# Fitting a minibinder to a carboxymuconolactone decarboxylase-like protein

The starting design is a helical minibinder of 63 residues, and its target is a carboxymuconolactone decarboxylase-like domain-containing protein. The binder lays its third helix across several target helices and a loop, with support from its first helix. Every structure and binding effect described here is computed rather than measured.

Target sequence: MTDFPSHDIDSAPDASKPLLENSQKAFGRLPGLHKVMAESPQVLEGYQVLHKLFTETAFDADEMTVVWQAINVEHECHYCVPAHTGIAKRMKVSDEISDALRDETALPTAKLEALRTFTLRMLRGRGNVTDAQMKEFFNAGYGHRAVLDVILGLAQKTMSNYINHVAETPLDEPVKPLAWTRGKTPVTA

Starting binder sequence: MKKLTFEEFMALFSSDDYEELLNEEYEENLEEIIEEEGKDNPYASIFATAILKEIRKRRRERR

Predicted complex (target, then binder):
Amino acid sequence: MTDFPSHDIDSAPDASKPLLENSQKAFGRLPGLHKVMAESPQVLEGYQVLHKLFTETAFDADEMTVVWQAINVEHECHYCVPAHTGIAKRMKVSDEISDALRDETALPTAKLEALRTFTLRMLRGRGNVTDAQMKEFFNAGYGHRAVLDVILGLAQKTMSNYINHVAETPLDEPVKPLAWTRGKTPVTA
Amino acid sequence: MKKLTFEEFMALFSSDDYEELLNEEYEENLEEIIEEEGKDNPYASIFATAILKEIRKRRRERR
């Protein structure tokens, strides 16, 4: 295992310091993911921007959580699944939705299920979705913008999921009660 | 109704009783937080936008 620095504001590269200050102000502490990312100011800034842009899409809180958590679960990110469960609670996404995403069981609406399915097809196929799969997604009520916004969510979460894997980022203390291990055969997309 | 500062918004957002933020009367206040605080801190934009979207969703669902 290669130990990645876990920066605080004082130890971080100069360009990362104001980015970490943003995190400190918003969360009251530095998330472990941000402390690892700070080694590369461009990674830390890119992540903040991708997160902001994804929240500015037309997806509502339920849909954002579906896209995020489908990716986090498929990548088996033990840091991000609890972190986004906490974010979902703050956004009033029901525990039913979070449990279905974490446990890979049925989501409460066909529309949310179609979003999870399409997100996983995009991820697993490395962008190679078929015309039939696109039509299924459109028939569920989504359009071309949503296709691109799923890809935006993929960019955001692949960055954080892979970083947490290579750095073995410890779970943040407030979300330790939400710790997650993938326990069942994955839902087939 | 009193305007929330960004710090007051974050305190309510982080509380177990965050339902107070889902008040349509905060809509303009949240837009102001996004514009003013979000210039230098993306997390002000992220969290305030999430609440604003939920306010607007609930309005639509009342029809």

At the beginning of helix 3, the binder's Tyr43 nestles among the target's Ser23, Ala26, Phe27, His34 and Gln48. Midway along, Ala50 meets target Met91. Farther on, Lys53 hydrogen bonds to the target backbone at Thr55, Thr57 and Phe59, and Lys57 pairs with target Asp60. From helix 1, Phe6, Met10 and Phe13 rest against target Lys25, Ala26 and Arg90, respectively. This design is our first running best.

## Along the face of helix 3

The first mutant changes Met10 to Ile and Glu54 to Arg. Computed against the running best, it is about flat for binding. Glu54 only grazes target Ala61, whereas Arg54 forms a salt bridge with target Asp62 and hydrogen bonds to the backbone of Met91 and Lys92. Meanwhile, the shorter Ile10 gives up most of methionine's contact with target Ala26. Gain and loss may cancel, and neither substitution is kept.

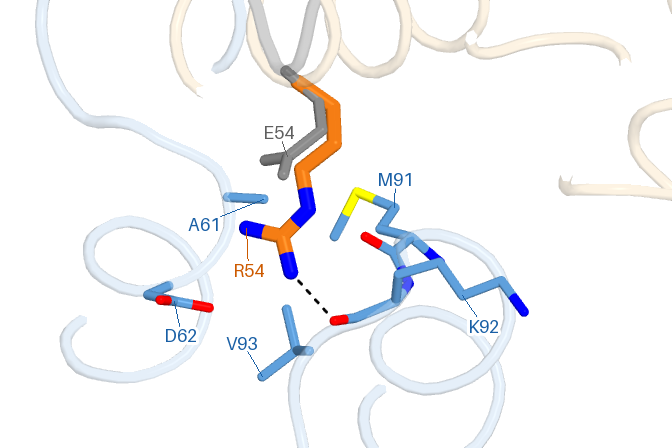
Glu54 to Arg, with the old side chain in gray, the new one in orange, and target residues including Asp62, Met91 and Lys92 in blue. Throughout, dashed lines are the polar contacts of just the one model drawn; the text goes by what most predictions agree on, which may be fewer bonds.

Changing Tyr43 to Ser, Ser45 to Glu and Lys53 to Arg in the binder is expected to lower affinity sharply. The mutant has no reliable bound structure, so only the old contacts offer clues. Serine is probably too small to fill the space beside target Phe27, and arginine's broad tip may fit poorly among the backbone oxygens that hold Lys53. Glu45's effect near target Lys52 is unknown. The starting design stays.

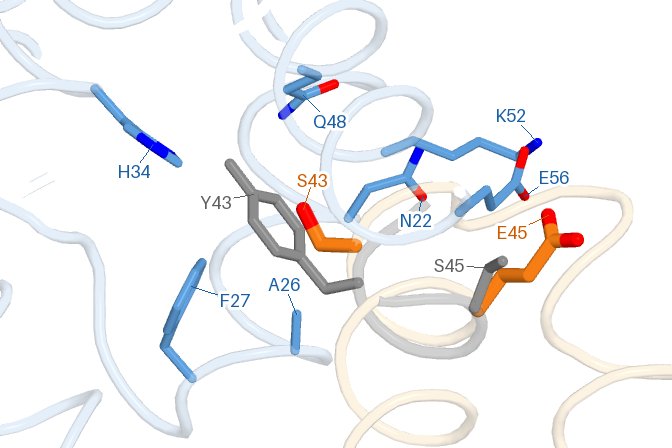
Tyr43 to Ser and Ser45 to Glu, shown with target Phe27, His34, Gln48 and Lys52.

The combination of Glu37 to Gln, Ala50 to Gly and Lys57 to Ala seems to hurt predicted binding. Again, the binder cannot be placed with confidence. The substitutions remove the charges that pair with target Lys25 and Asp60, along with the methyl group touching target Met91. Glycine also tends to loosen a helix. Any of these could contribute, and the mutant is dropped.

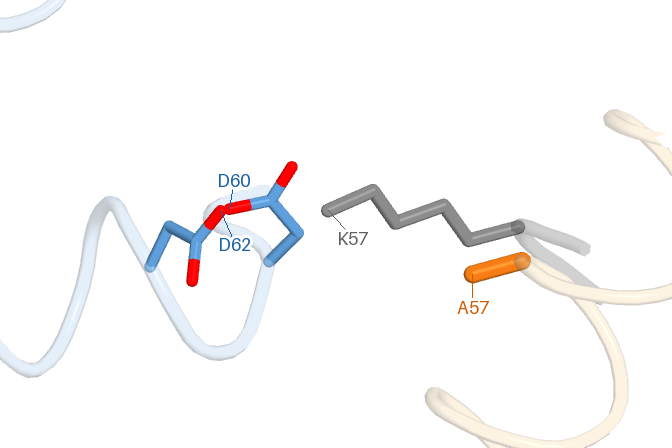
Lys57 to Ala, shown with target Asp60 and Asp62.

Next, Tyr43 to Leu comes with Ala50 to Met, and the computed result is positive for binding. Leucine gives up tyrosine's hydrogen bond to target His34 but still touches Ser23, Phe27 and Gln48. Where Ala50 reaches only target Met91, methionine also extends to Thr55, Met64 and Trp68. Filling this largely hydrophobic pocket is a plausible source of the gain, though the two substitutions are not tested separately. Both enter the running best.

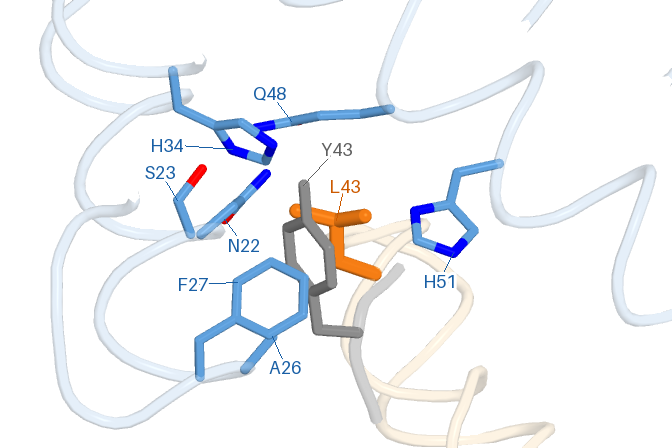
Tyr43 to Leu, among target Ser23, Phe27, His34 and Gln48.

## The first turns of helix 3 and their neighbours

A mutant with Ser15 to Trp, Glu37 to Gln, Asn41 to Tyr and Ile46 to Arg is expected to have much lower affinity. No dependable pose emerges. Replacing Asn41 may disrupt its hydrogen bond to the backbone of target Asn22. Arginine also brings a positive charge where Ile46 lies against target His51, Lys52 and Thr55, and the lysine could repel it. None of these is carried forward.

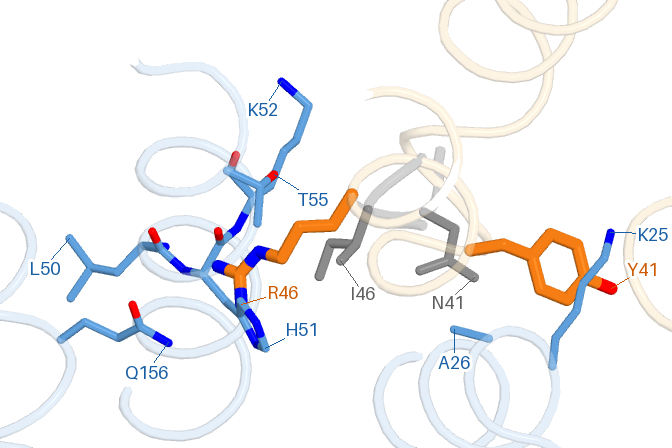
Ile46 to Arg and Asn41 to Tyr, laid onto the earlier design's pose, with target Lys25, His51, Lys52 and Thr55.

Changing Leu43 to Lys and Ile51 to Leu seems to hurt badly in the prediction. The binder's placement becomes uncertain. Leu43 sits against target Phe27, where partly burying a charge would probably be costly. Ile51 only brushes target Met91, but its replacement may matter too. The running best is unchanged.

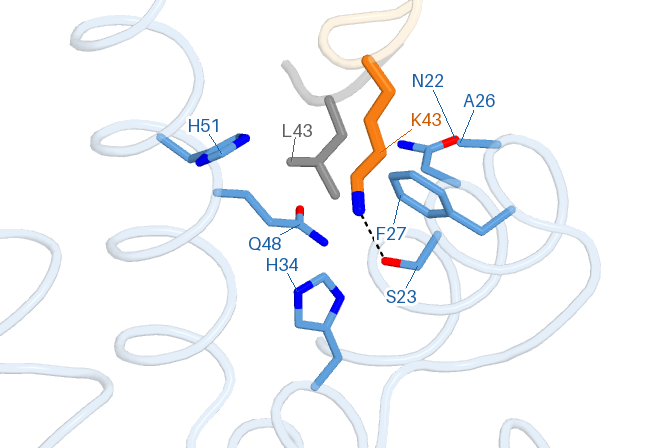
Leu43 to Lys, shown with target Ser23, Phe27, His34 and Gln48.

Ser45 to Ala, Ile46 to Ser and Glu54 to Gln together compute as positive for binding. Ala45 settles against target Lys52, which serine only skims, and alanine generally favours a helix. Ser46 keeps isoleucine's packing with target Thr55 but not with His51 or Lys52, and the binder's Leu43 now reaches that histidine. Unlike the glutamate, which has no lasting contact here, Gln54 touches target Ala61 and can donate a hydrogen bond to the backbone of Met91. All three are kept, with no way to divide the credit.

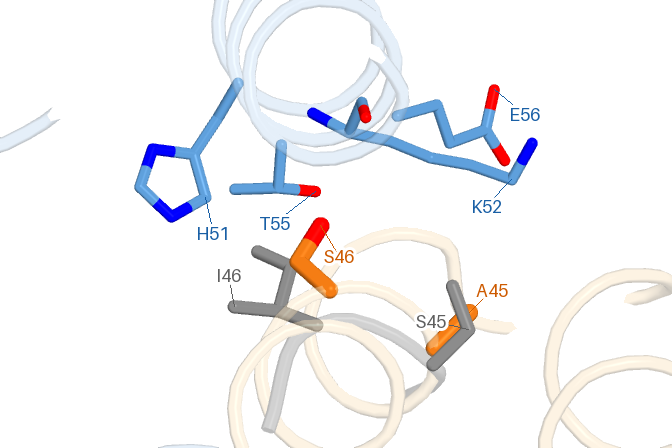
Ile46 to Ser and Ser45 to Ala, beside target His51, Lys52, Thr55 and Glu56.

## Around the target's Met91 and Lys92

Putting Phe6 to Arg, Phe47 to Trp and Met50 to Leu into the binder is expected to weaken affinity greatly. Arg6 loses phenylalanine's contact with target Ala26, and the shorter, branched Leu50 no longer reaches target Ala61 or Trp68. Trp47 gains a hydrogen bond to the backbone of Ala26 and trades target Met91 for Ile87. The lost packing may outweigh these additions, and the mutant is set aside.

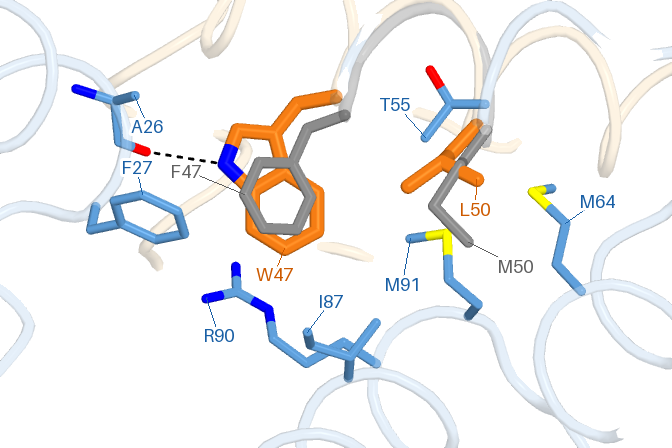
Met50 to Leu and Phe47 to Trp, with target Ala26, Phe27, Met64, Ile87 and Met91.

The next mutant combines Lys2 to Arg with three reversions: Leu43 to Tyr, Ser46 to Ile and Met50 to Ala. It seems to hurt modelled binding. Position 2 has no lasting target contact either way. Tyr43 recovers its hydrogen bond to target His34, and Ile46 its packing with target His51 and Lys52, but Ala50 touches only Met91 in its pocket. This fits the idea that filling the pocket matters, without isolating it. The running best stands.

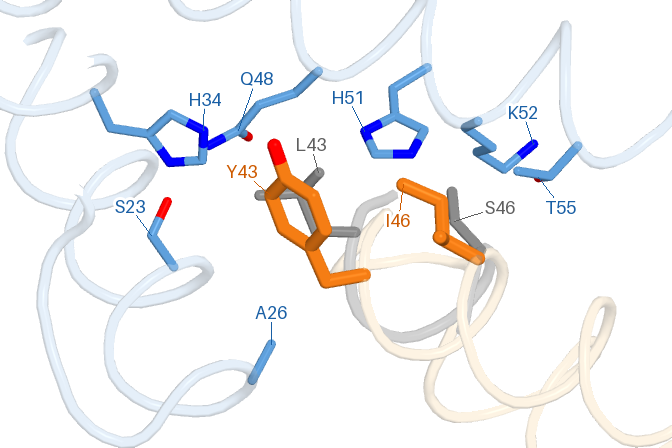
Leu43 to Tyr and Ser46 to Ile, with target His34, Gln48, His51 and Lys52.

For Ser15 to Arg, Ala44 to Phe and Gln54 to Arg, the computed outcome is strongly negative for binding. Arg54 keeps the hydrogen bond to the backbone of target Met91, while its packing shifts from Ala61 to Met91 and Lys92. Arg15 loses serine's faint touch on Lys92, and Phe44, like alanine, hardly meets target Ala26. Elsewhere, the binder's Lys57 loses a salt bridge to target Asp62, and Phe13 a backbone hydrogen bond to target Lys92. These shifts do not fully explain so large a drop. Nothing is kept.

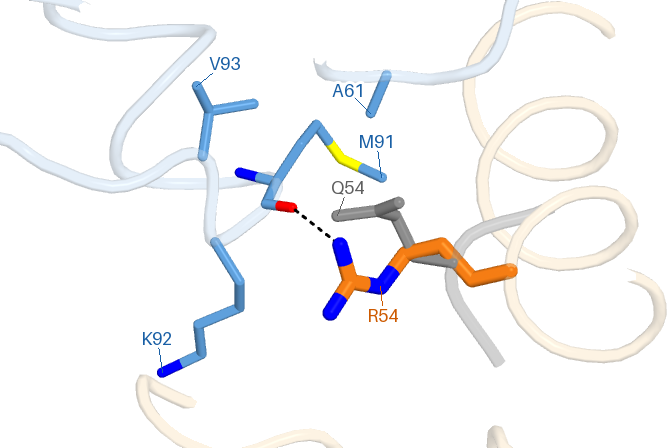
Gln54 to Arg, beside target Ala61, Met91, Lys92 and Val93.

On its own, Ile51 to Met is expected to raise affinity substantially. Both side chains lie against target Met91. Around them, Gln54 gains a hydrogen bond to the backbone of target Lys92, Phe13 loses its bond to that residue, and Phe6 picks up target Lys25. The contacts hardly explain the size of the gain, though unbranched methionine may fit the space or the helix more comfortably. Met51 joins the running best.

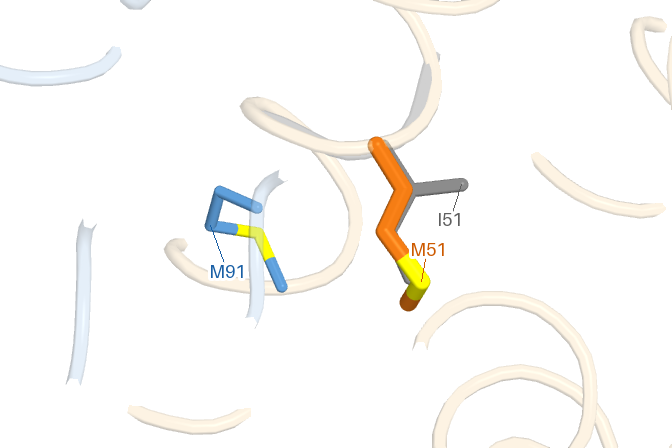
Ile51 to Met, next to target Met91.

## Helix 1 and the edges of the interface

The set of Phe13 to Trp, Tyr18 to Ala, Ala44 to Ile and Ile55 to Val seems to help predicted binding. Trp13 retains phenylalanine's packing with target Met91 and Lys92, and its backbone bonds to Lys92. It also hydrogen bonds to the backbone of target Arg90, something tryptophan's ring NH makes possible. Ile44 rests on target Ala26, which alanine scarcely reaches. Ala18 largely lets go of target Lys92, and position 55 stays out of steady contact. The four are carried forward as a group.

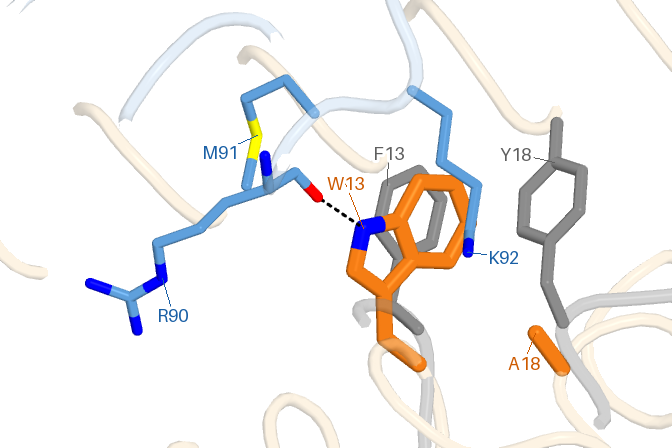
Phe13 to Trp and Tyr18 to Ala, beside target Arg90, Met91 and Lys92.

Compared with the running best, Trp13 to Met plus Leu43 to Tyr computes as negative for binding. Met13 lacks tryptophan's hydrogen bonds and only skims target Arg90, Met91 and Lys92. Tyr43 touches more of the target than leucine does and bonds to His34, yet this apparently fails to compensate. The binder keeps Trp13 and Leu43.

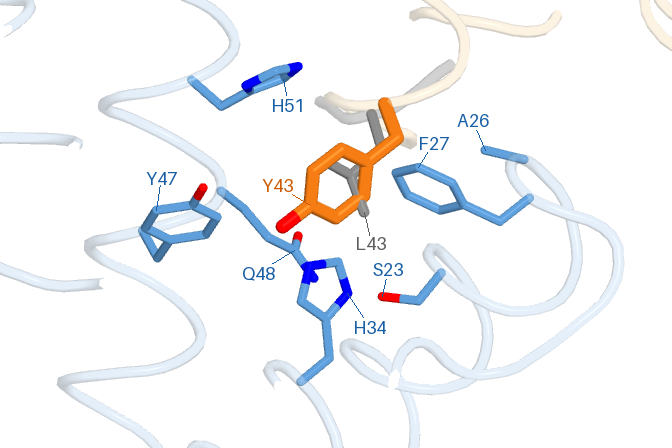
Leu43 to Tyr, among target Ala26, Phe27, His34, Gln48 and His51.

Together, Asp40 to Thr, Ile44 to Lys, Met51 to Gly and Lys57 to Glu are expected to cut affinity steeply. Reversing the charge at position 57 removes its salt bridges to target Asp60 and Asp62, and Gly51 all but loses target Met91. Lys44 still touches target Ala26 but also meets the like-charged Lys25. Thr40 preserves the backbone hydrogen bond to target Asn22, making it the least obvious suspect. The mutant is discarded.

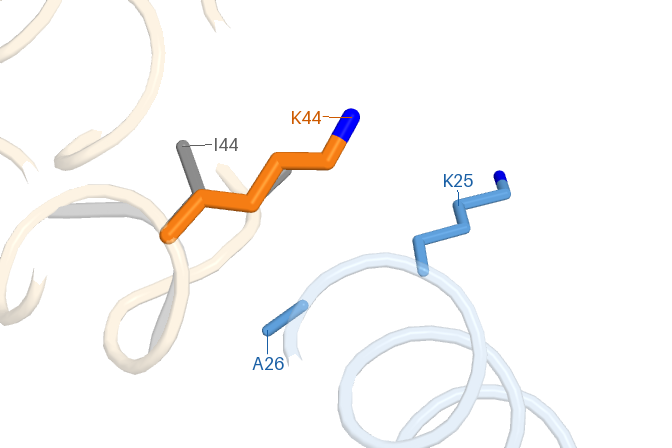
Ile44 to Lys, beside target Lys25 and Ala26.

The lone substitution Phe6 to Thr seems to hurt a great deal in the prediction. Phenylalanine leans on target Ala26, while threonine finds no lasting partner. Farther along helix 1, Met10 trades target Arg90 and Met91 for Ala26, and Trp13 loses its hydrogen bond to Arg90. The large ring may therefore help position the whole helix. Phe6 stays.

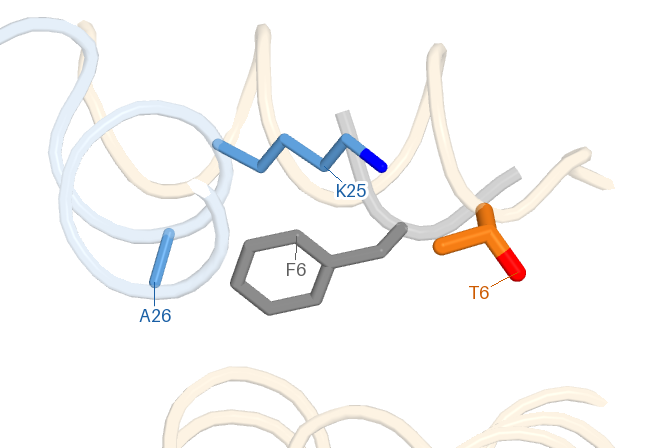
Phe6 to Thr, near target Lys25 and Ala26.

## The interface as a whole

The best design overall is the mutant that introduces Trp13, Ala18, Ile44 and Val55, while inheriting Leu43, Ala45, Ser46, Met50, Met51 and Gln54. It has a confidently modelled interface and is predicted to bind far better than the start.

Final binder sequence: MKKLTFEEFMALWSSDDAEELLNEEYEENLEEIIEEEGKDNPLIASFATMMLKQVRKRRRERR

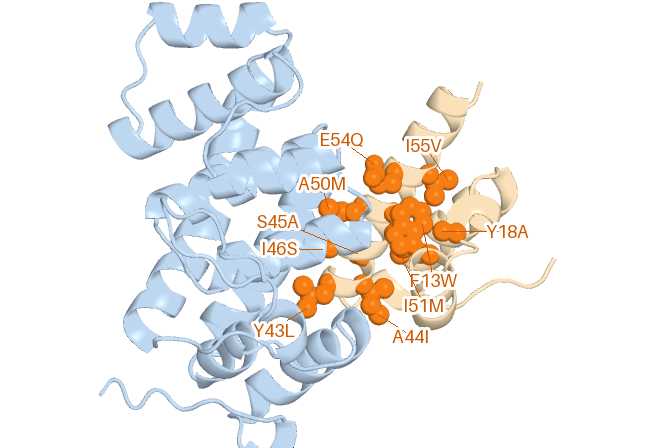
The final complex, with the target in pale blue, the binder in pale orange and side chains that differ from the start as orange spheres.

The predictions favour a hydrophobic stripe along helix 3: Leu43 and Phe47 against target Phe27, a long, flexible Met50 reaching target Met64 and Trp68, and Met51 beside target Met91. On helix 1 they favour large aromatics, with Phe6 at target Ala26 and Trp13 along target Arg90 to Lys92. Only Met51 and Phe6 are backed by single substitutions, so the other preferences are inferred from groups.

Around that stripe, the favoured binder has a small Ser46, hydrogen bond donors Lys53 and Gln54 facing the target backbone, and a positive Lys57 facing target Asp60 and Asp62. The predictions argue against a tiny or charged residue at binder position 43, arginine at 46, shorter side chains at 50 and 51, losing the positive charge at 57, and removing the rings at 6 and 13.